User: What is the target, and where does the antibody sit on it?

Target: MIISYYVFDQIDDEELFIFKSLHEDFATKEFYNRTNVKKLETNLFILSNSIKPFIENSEIFELLRREDIKSLPIIEIDKQIVKIGNYLSLEELSELTGIGMSVQRKD

Starting antibody Fv: VH: QITLKESGPTLVKPTQTLTLTCTFSGFSLSTDGVAVSWIRQPPGKALEWLASILYNGIIFYNPSLKSRLTVTKDTSKNQVVLTMTNMDPVDTATYYCARSEGPYLVYWGQGTLVTVSS VL: DIQMTQSPSSLSTSVGDRVTITCRASQDINKYLAWYQQKPGKAPKLLIYDATNLQSGVASRFSGSGSGTDFTFTISSLQPEDVATYFCQQGSPIAATFGQGTKLEIK

Here is the predicted structure of the unmutated complex.
């Protein structure tokens, strides 16, 4: 399973923070991939950093041309767009991965 | 020297909420790659992993128990807190906290026996 | 879910004997297996990690072997202080699974 986030920038959003934490935690993804039937890959593409991933995906590029930045965030699972204009919720991400998760951002 | 110690009630009535505190020394939970885990062991039975809280604030839960579990940390106090709702006599076990290194539980607390009984 | 099946459930043998305990995973877990020793009323102690690596401060009579689904734990020459229950664990921060244990006694 490949989960790809196409976002405008790295804003302070709880749902984005949850995905970023999973994406940046190589140890957790490595253990997930060893111990589960499905492999998990994650991608985080940030338009303010690089337009290249957005141009190279024709479906994403056409949506940006038509809807502009209002279409972001765009989320793909296994190359299928599943969300436009919204992030996955904690519940959705947990259900998709089978990982029971929460996040504590502040002590 | 790394140490962990569990504290909290040893007797809980059915339907009540259990709250356990893990207090540790010799390391900080802010250190990259560090996690603190909660594990339980019913008398004479296998160990069961409950949850892990990572240095970056992600918490992973045993999926079969997630709806009943909450884990939080206080890095400045070197504490991790487990809350488990709707306790039942089958939840009678020794509860451990442990520091993980990678996927393995290297440093363990002494454990605390929690009995769930009328 | 990955299931860990340990064999035997209990074992009674003599000081100086070679002890062998096996653990089988229901799926390929590569090398990501640990062995723990637990004495009555005490917390488990990590002995072997990544199937074959001796944890620091652990006696050299303990060893582990195997990969994939079949793993073996060996005590080369049983000592009186080795009376304990031994557990295998699939190493995972998100789906850790333990074997049911092998109770080791001296005749």
């Amino acid at each position: 399973m490949i989960i790809s986030y196409y976002v405008f920038d790295q804003i302070d959003d709880e749902e984005l923070f949850i995905f970023k934490s999973l994406h940046e935690d190589f140890a957790t993804k490595e253990f997930y991939n060893r111990t589960n039937v499905k492999k998990l890959e994650t991608n985080l593409f940030i338009l303010s950093n690089s337009i290249k991933p957005f141009i190279e995906n024709s479906e994403i590029f056409e949506l940006l041309r038509r809807e502009d930045i209002k279409s972001l965030p765009i989320i793909e699972i296994d190359k299928q767009i599943v969300k436009i204009g919204n992030y996955l919720s904690l519940e959705e991400l947990s259900e998709l991965t089978g990982i029971g998760m929460s996040v504590q951002r502040k002590d | 020297q790394i140490t962990l110690k569990e504290s909290g009630p040893t007797l809980v009535k059915p339907t009540q909420t259990l709250t356990l505190t893990c207090t540790f020394s010799g390391f900080s939970l802010s250190t990259d790659g560090v996690a603190v885990s909660w594990i339980r062991q019913p008398p004479g039975k296998a160990l069961e992993w409950l949850a892990s809280i990572l240095y970056n604030g992600i918490i992973f839960y045993n999926p079969s128990l997630k709806s009943r579990l909450t884990v939080t940390k206080d890095t400045s106090k070197n504490q991790v807190v487990l809350t488990m709702t709707n306790m039942d006599p089958v939840d009678t076990a020794t509860y451990y906290c442990a520091r993980s290194e990678g996927p393995y539980l290297v440093y363990w607390g002494q454990g605390t026996l929690v009995t769930v009984s009328s | 879910d990955i299931q860990m099946t340990q064999s035997p459930s209990s074992l009674s043998t003599s000081v100086g004997d070679r002890v062998t305990i096996t653990c089988r995973a229901s799926q390929d877990i590569n090398k990501y297996l640990a062995w723990y020793q637990q004495k009555p009323g005490k917390a488990p102690k990590l002995l072997i990690y990544d199937a074959t690596n001796l944890q620091s401060g652990v006696a050299s009579r303990f060893s582990g072997s195997g990969s994939g689904t079949d793993f073996t734990f060996t005590i080369s020459s049983l000592q009186p202080e080795d009376v304990a229950t031994y557990f295998c664990q699939q190493g995972s921060p998100i789906a850790a699974t333990f074997g049911q244990g092998t109770k080791l006694e001296i005749k």

Expert: The target is ArsD, an arsenical resistance operon repressor from Enterococcus. The site combines a helical surface with an exposed strand, which pairs with the backbone of VH CDR-H2. Numbering is sequential along each chain. All structures and verdicts on binding here are computed predictions, not measurements.

User: VH Ile59 makes a backbone hydrogen bond to target Ser102 and rests against it and Val103. What does VH I59Q do?

Expert: The mutant is less likely to bind, by the model. Its placement is uncertain, but a branched, nonpolar side chain may suit this strand pairing better than flexible, polar glutamine.

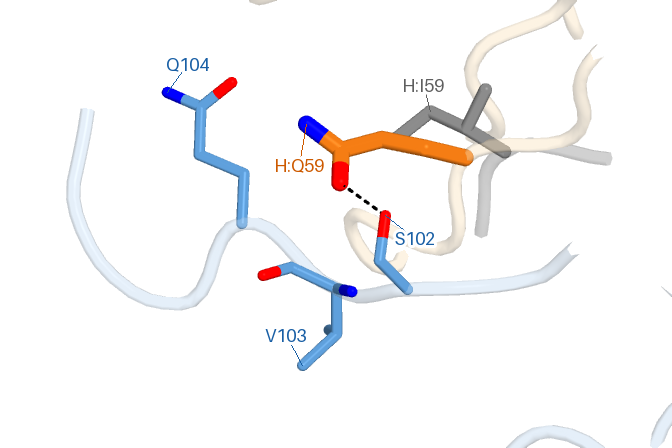
VH I59Q near target Ser102, Val103 and Gln104, with the old side chain gray, the new one orange and target residues blue. Here and below, any dashes link polar atoms that lie close in one sampled model; a bond that most other predictions lack is treated as absent in the text.

User: What about VH N56Q and I58H with VL Y32Q? VH Asn56 grazes target Phe17, Ser21 and Gln104, VH Ile58 meets target Ser21, and VL Tyr32 lies against target Arg34.

Expert: Binding becomes far less likely in the model, with no reliable pose. Replacing two packing residues with more polar ones may be costly, though no change is isolated.

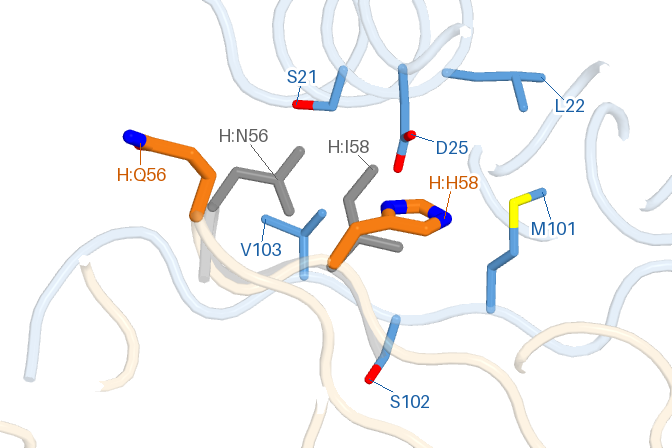
VH I58H and N56Q, overlaid on the earlier pose, near target Ser21, Asp25 and Val103.

User: And VH Y61A? Tyr61 lies along target Gly100, Met101 and Ser102, hydrogen bonding to Ser102 and, backbone to backbone, to Gly100.

Expert: The model rates it less likely to bind and cannot place it securely. A lone methyl group may give too little support in this design.

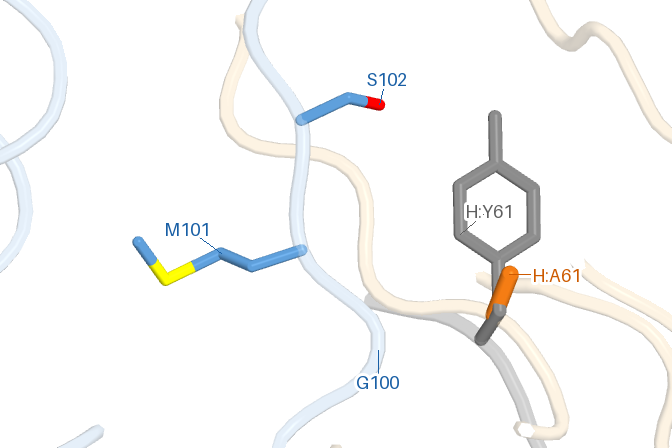
VH Y61A beside target Gly100, Met101 and Ser102.

User: How do VH I59F and F60L fare with VL A95H? VH Ile59 lines the target strand, VH Phe60 contacts target Thr28, Ile99 and Met101, and VL Ala95 has no lasting contact.

Expert: This mutant is predicted to be far less likely to bind, and its pose is unresolved. Reshaping two neighbors in the paired strand could spoil the fit, but the histidine may also contribute.

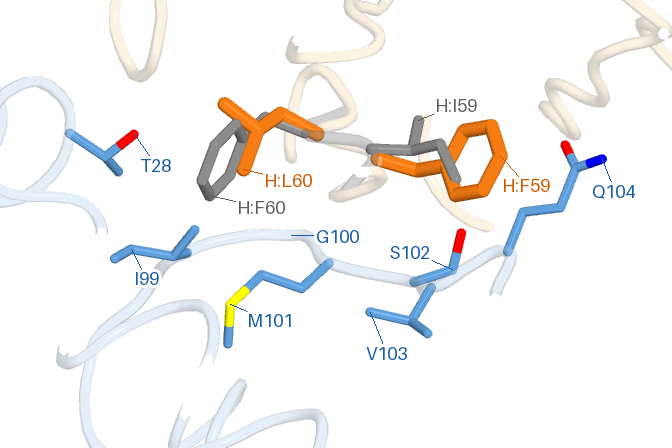
VH F60L and I59F, overlaid on the earlier pose, near target Thr28, Ile99, Met101 and Val103.

User: Suppose VH F60L comes with VL P93I and I94F. VL Pro93 touches target Phe31, while VL Ile94 shares target Thr28 and Ile99 with VH Phe60.

Expert: By the model, binding is less likely. No dependable pose emerges, so crowding from the bulkier VL loop and loss of the VH ring both remain possible causes.

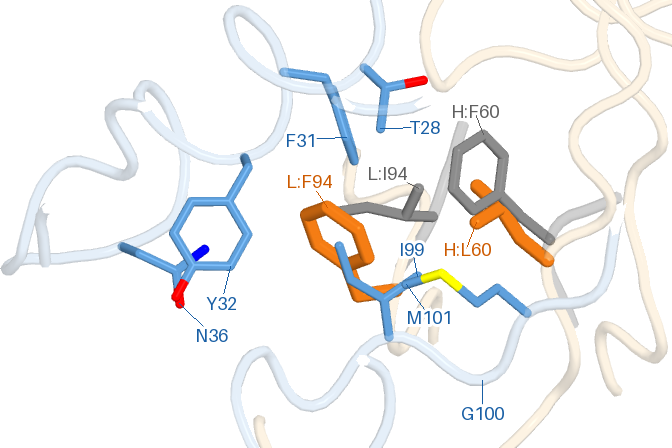
VL I94F and VH F60L near target Thr28, Phe31 and Ile99.

User: What about VH E101Q with VL K31D and I94T? Only VL Ile94 has steady contacts, with target Thr28 and Ile99.

Expert: The mutant is far more likely to bind, by the model, and becomes the working design. VL Thr94 just brushes target Thr35, and the other two still lack steady contacts. Elsewhere, VH Ser52 gains target Phe31, VH Leu54 gains target Thr28, and VH Tyr55 hydrogen bonds to target Asp25, while VH Ile58 leaves target Ser21 and VL Pro93 leaves target Phe31. The smaller threonine may let CDR-H2 settle against the helical surface, though this mutant alone cannot assign credit.

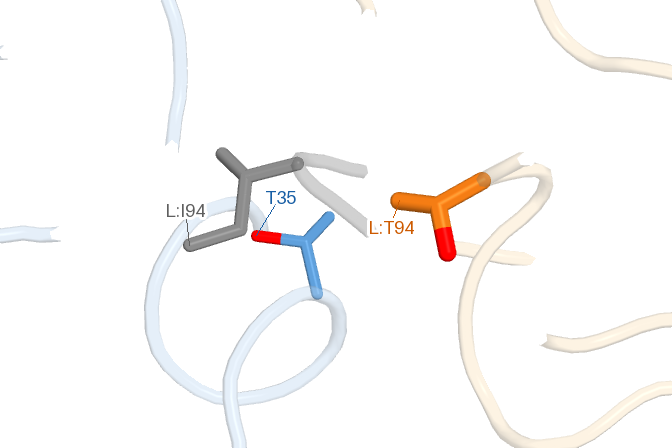
VL I94T near target Thr35, with the old binder overlaid on the new pose.

User: What if VL T94I alone reverses that change, replacing the threonine beside target Thr35?

Expert: The predicted likelihood of binding falls. The isoleucine contacts target Thr28, Tyr32 and Ile99, the pose shifts, and the recent gains at VH Ser52, Leu54 and Tyr55 vanish. Threonine therefore earns some credit, probably because isoleucine competes with VH for the surface around target Thr28.

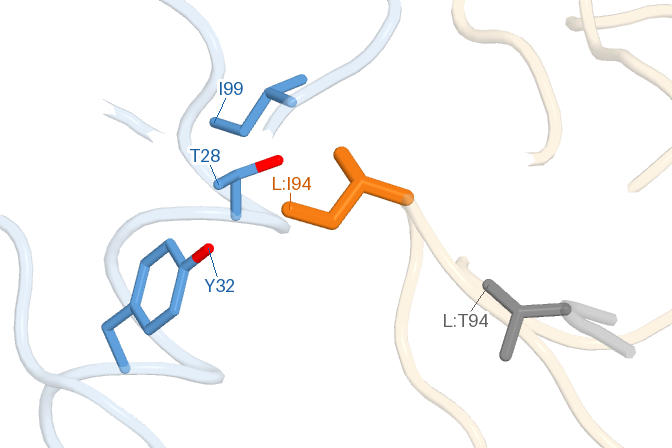
VL T94I near target Thr28, Tyr32 and Ile99, with the old binder overlaid on the new pose.

User: VH Phe60 now sits among target Thr28, Phe31, Ile99 and Met101. How does VH F60M fare?

Expert: It is far less likely to bind, the model says. Methionine keeps target Phe31 and Ile99 but loses Thr28 and Met101, suggesting that a broad, rigid ring fills the space between helix and strand better than a thin chain.

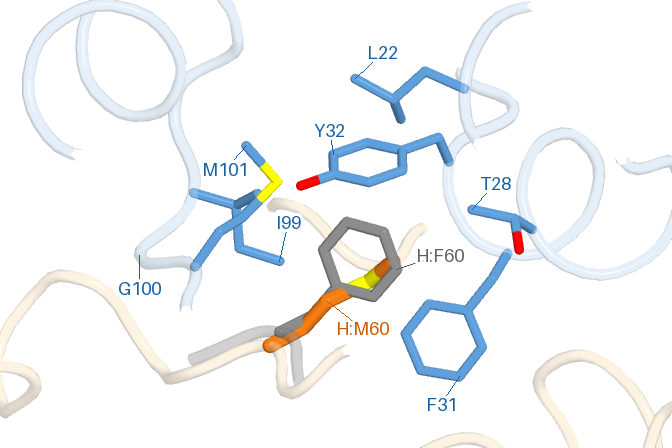
VH F60M among target Thr28, Phe31, Ile99 and Met101.

User: Consider VH G33F and G57W with VL S92L. VH Gly33 grazes target Ala27, VH Gly57 pairs with the backbone of target Gln104, and VL Ser92 skims target Arg34 and Thr35.

Expert: The model makes binding far less likely and finds no trustworthy pose. These bulky replacements may not fit, or the loops may need glycine's flexibility.

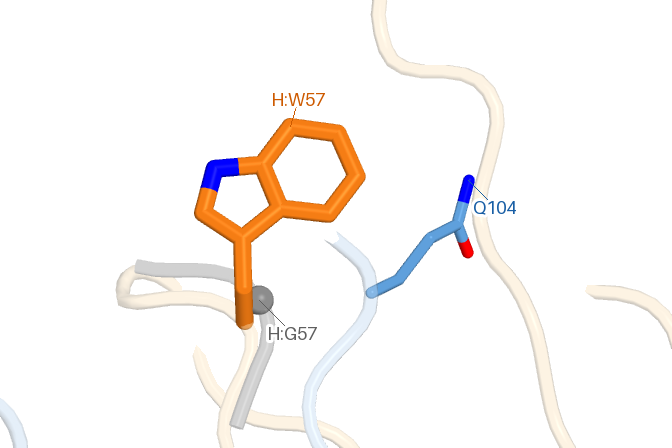
VH G57W beside target Gln104.

User: And VH Y104N, where the tyrosine lightly touches target Arg34?

Expert: This mutant is more likely to bind, by the model, and becomes the working design. The asparagine has no steady target contact, so contacts do not explain the gain.

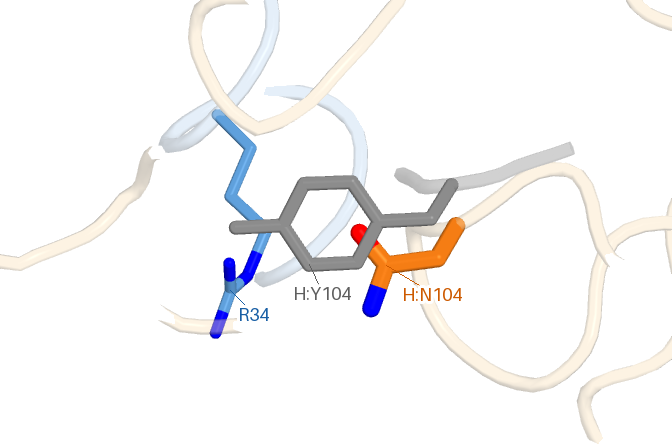
VH Y104N near target Arg34.

User: VH Thr31 makes no lasting contact. What does VH T31E do?

Expert: Predicted binding is about as likely as before, so the change is not kept. Glutamate also finds no partner, which may explain the tolerance, although VH Pro63 loses contact with target Gly98.

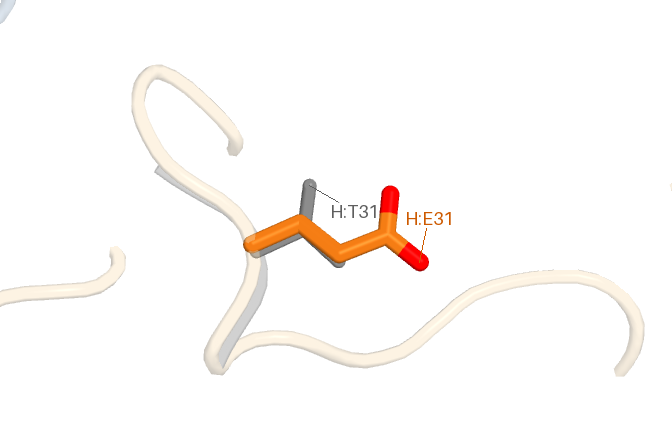
VH T31E, with no target residue close enough to draw.

User: What about VH D32E and L105K with VL Q55K? VH Asp32 sits near the like charge of target Asp25, and the others have no steady contact.

Expert: Binding is more likely in the model, and all three join the working design. None steadily touches the target, but the close pairing of like charges disappears, VH Tyr55 gains target Ala27, and VH Ile58 gains target Ser21 and Thr28. Eased repulsion is plausible, though the changes are not separated.

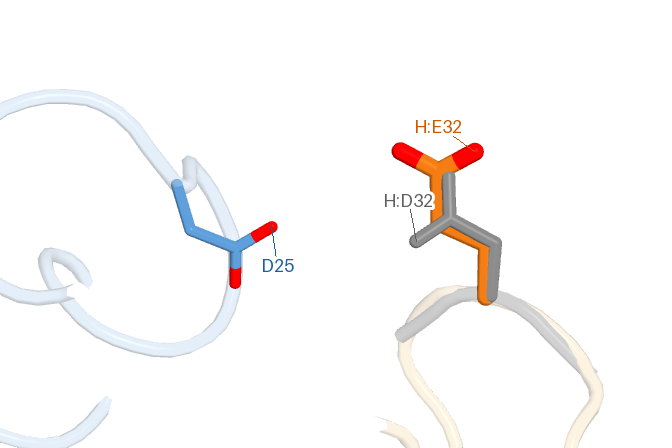
VH D32E near target Asp25.

User: How about VH I58F and Y61L with VL D28L? VH Ile58 contacts target Phe17, Ile18, Ser21, Thr28 and Val103, VH Tyr61 lines target Gly100 to Ser102, and VL Asp28 has no regular partner.

Expert: The model finds this mutant less likely to bind. VH Phe58 keeps target Ser21 and Thr28 but otherwise moves to Leu22, Ile99 and Met101, and neither leucine holds a contact. VH Gly57 loses its backbone bond to target Gln104, while VH Ile59 gains one to target Gly100, suggesting that the strand pairing slips.

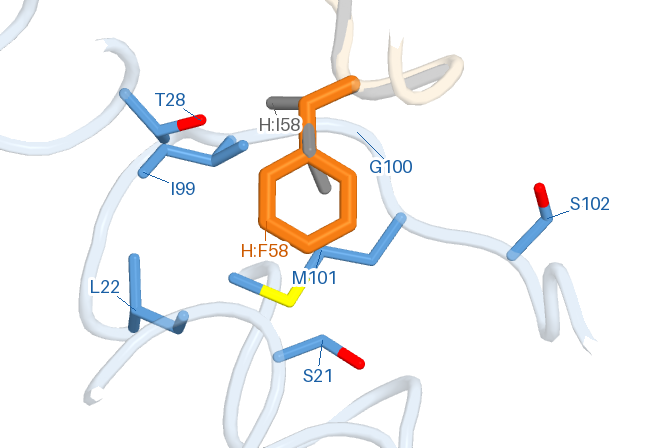
VH I58F near target Ser21, Leu22, Thr28 and Met101, with the old binder overlaid on the new pose.

User: Take VH Y61F, at that same strand position, with VL D28E and A95V. VL Asp28 lacks a partner, and VL Ala95 now touches target Phe31.

Expert: The modeled chance of binding is about unchanged, and the working design stays. VH Phe61 keeps the backbone bond and packing but not the hydrogen bond to target Ser102, so the hydroxyl seems dispensable. VL Glu28 grazes target Val37, and VL Val95 adds target Thr35, while some VH contacts fade.

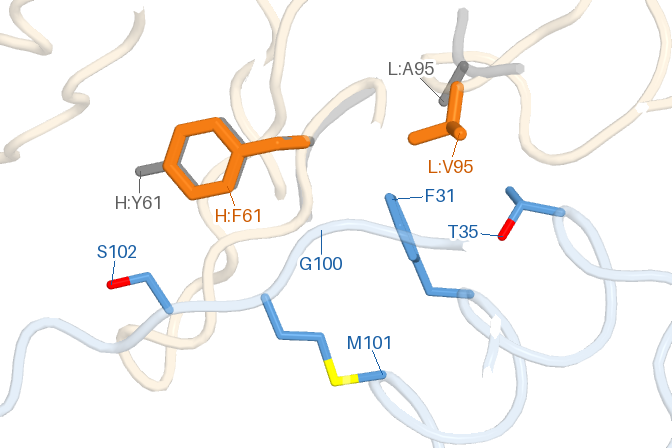
VH Y61F and VL A95V near target Phe31, Thr35 and Gly100 to Ser102.

User: What about VH Y61D alone, replacing the ring along target Gly100 to Ser102?

Expert: It is about equally likely to bind, by the model, and is not kept. Aspartate retains only the packing and backbone bond with target Gly100. That bond may matter more than the ring, although it does not explain the earlier result with alanine, which comes from the starting design.

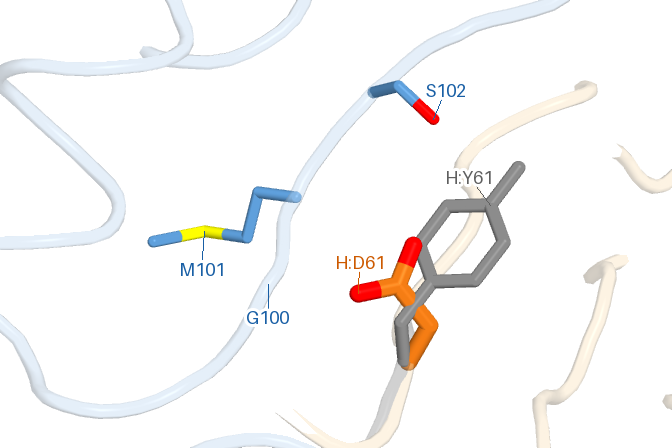
VH Y61D beside target Gly100, Met101 and Ser102.

User: VL Asn30 has no stable contact. What follows from VL N30E?

Expert: The model sees binding as roughly as likely, so the working design stands. Glutamate forms a salt bridge with target Lys39, whose benefit may be offset by the cost of shedding water and ordering two flexible side chains.

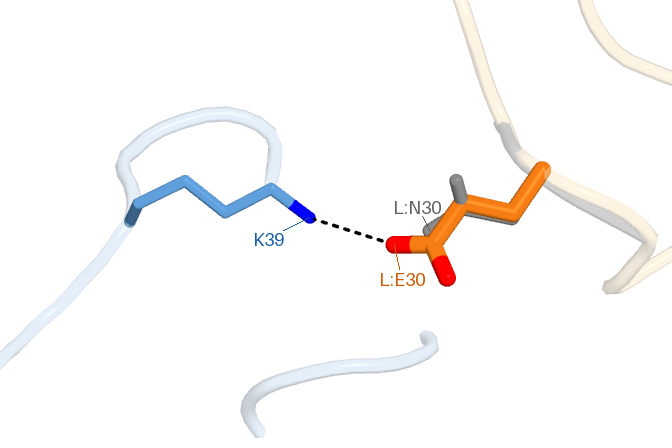
VL N30E beside target Lys39.

User: And VH A35G with VL D31S and A95L? Only VL Ala95 steadily touches the target, at Phe31.

Expert: This mutant comes out far less likely to bind in the model. None of the new residues holds a contact, the pose shifts, and VH Trp49, Ser52 and Leu54 lose target Ile99, Phe31 and Thr28 respectively. Leucine may overfill a space that accepts alanine or valine, but the other changes could share the blame.

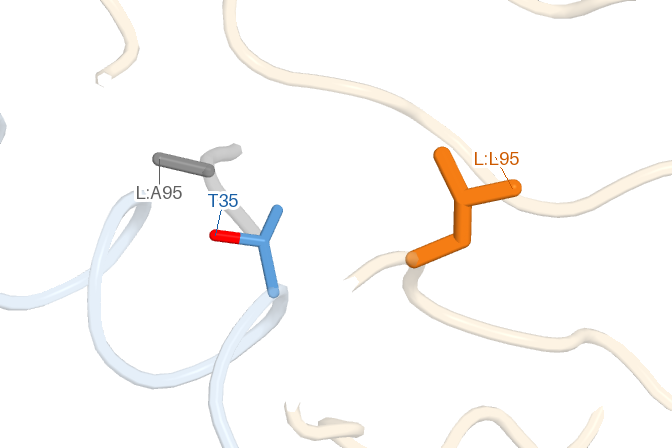
VL A95L near target Thr35, with the old binder overlaid on the new pose.

User: VH Tyr55 hydrogen bonds to target Asp25 and rests against it and Ala27. What does VH Y55R do?

Expert: By the model, it makes binding far less likely. Despite its opposite charge, arginine hardly reaches target Asp25, and VH Ile58 loses target Phe17 and Ile18. Tyrosine probably supplies a shape and a well-placed hydrogen bond that charge cannot replace.

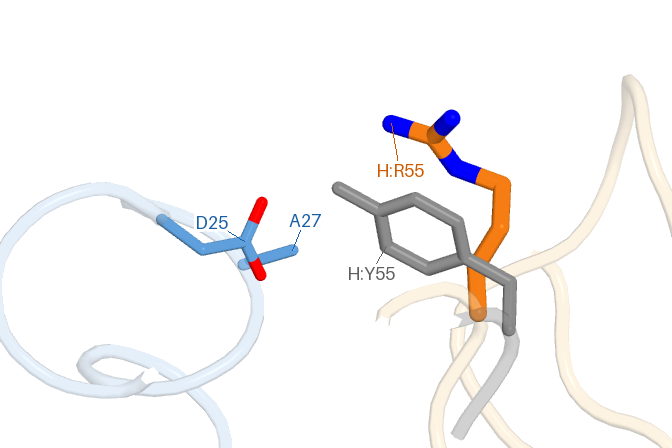
VH Y55R near target Asp25 and Ala27.

User: Which design is best overall?

Expert: It carries VH D32E, E101Q, Y104N and L105K with VL K31D, Q55K and I94T. By the model, it is far more likely to bind than the start, and its interface is confidently predicted.

Final design: VH: QITLKESGPTLVKPTQTLTLTCTFSGFSLSTEGVAVSWIRQPPGKALEWLASILYNGIIFYNPSLKSRLTVTKDTSKNQVVLTMTNMDPVDTATYYCARSQGPNKVYWGQGTLVTVSS VL: DIQMTQSPSSLSTSVGDRVTITCRASQDINDYLAWYQQKPGKAPKLLIYDATNLKSGVASRFSGSGSGTDFTFTISSLQPEDVATYFCQQGSPTAATFGQGTKLEIK

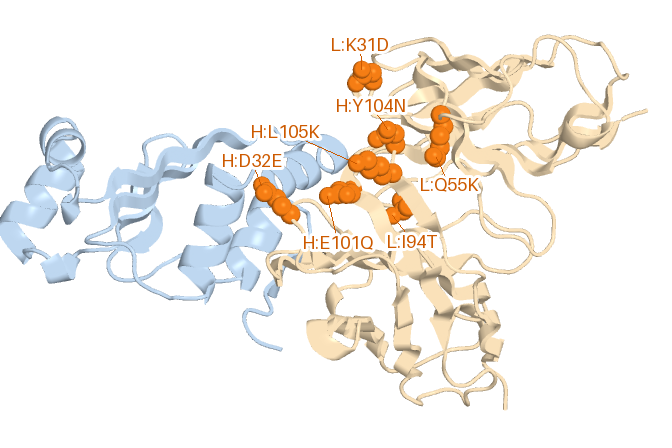
The whole final complex, with the target pale blue, the binder pale orange and side chains that differ from the start as orange spheres.

User: What does this target want from a binder?

Expert: The predictions favor backbone pairing of VH Gly57, Ile59 and Tyr61 with target Gln104, Ser102 and Gly100. They favor branched, nonpolar side chains at VH 58 and 59, an aromatic ring at VH 60 between helix and strand, and tyrosine at VH 55 against target Asp25, while VH 61 also accepts phenylalanine or aspartate. Around this core, VH Trp49, Ser52 and Leu54 meet target Phe31, VL Tyr32 and Asp50 give target Arg34 a ring and an opposite charge, and VH Lys73 pairs with target Asp107.

They also favor compact residues in VL CDR-L3, with threonine at 94 and alanine or valine at 95. The things to avoid appear to be extra bulk there, changes that disturb the paired strands, and possibly a negative charge pressed close to target Asp25. An added contact is not predicted to help by itself, especially when it displaces CDR-H2.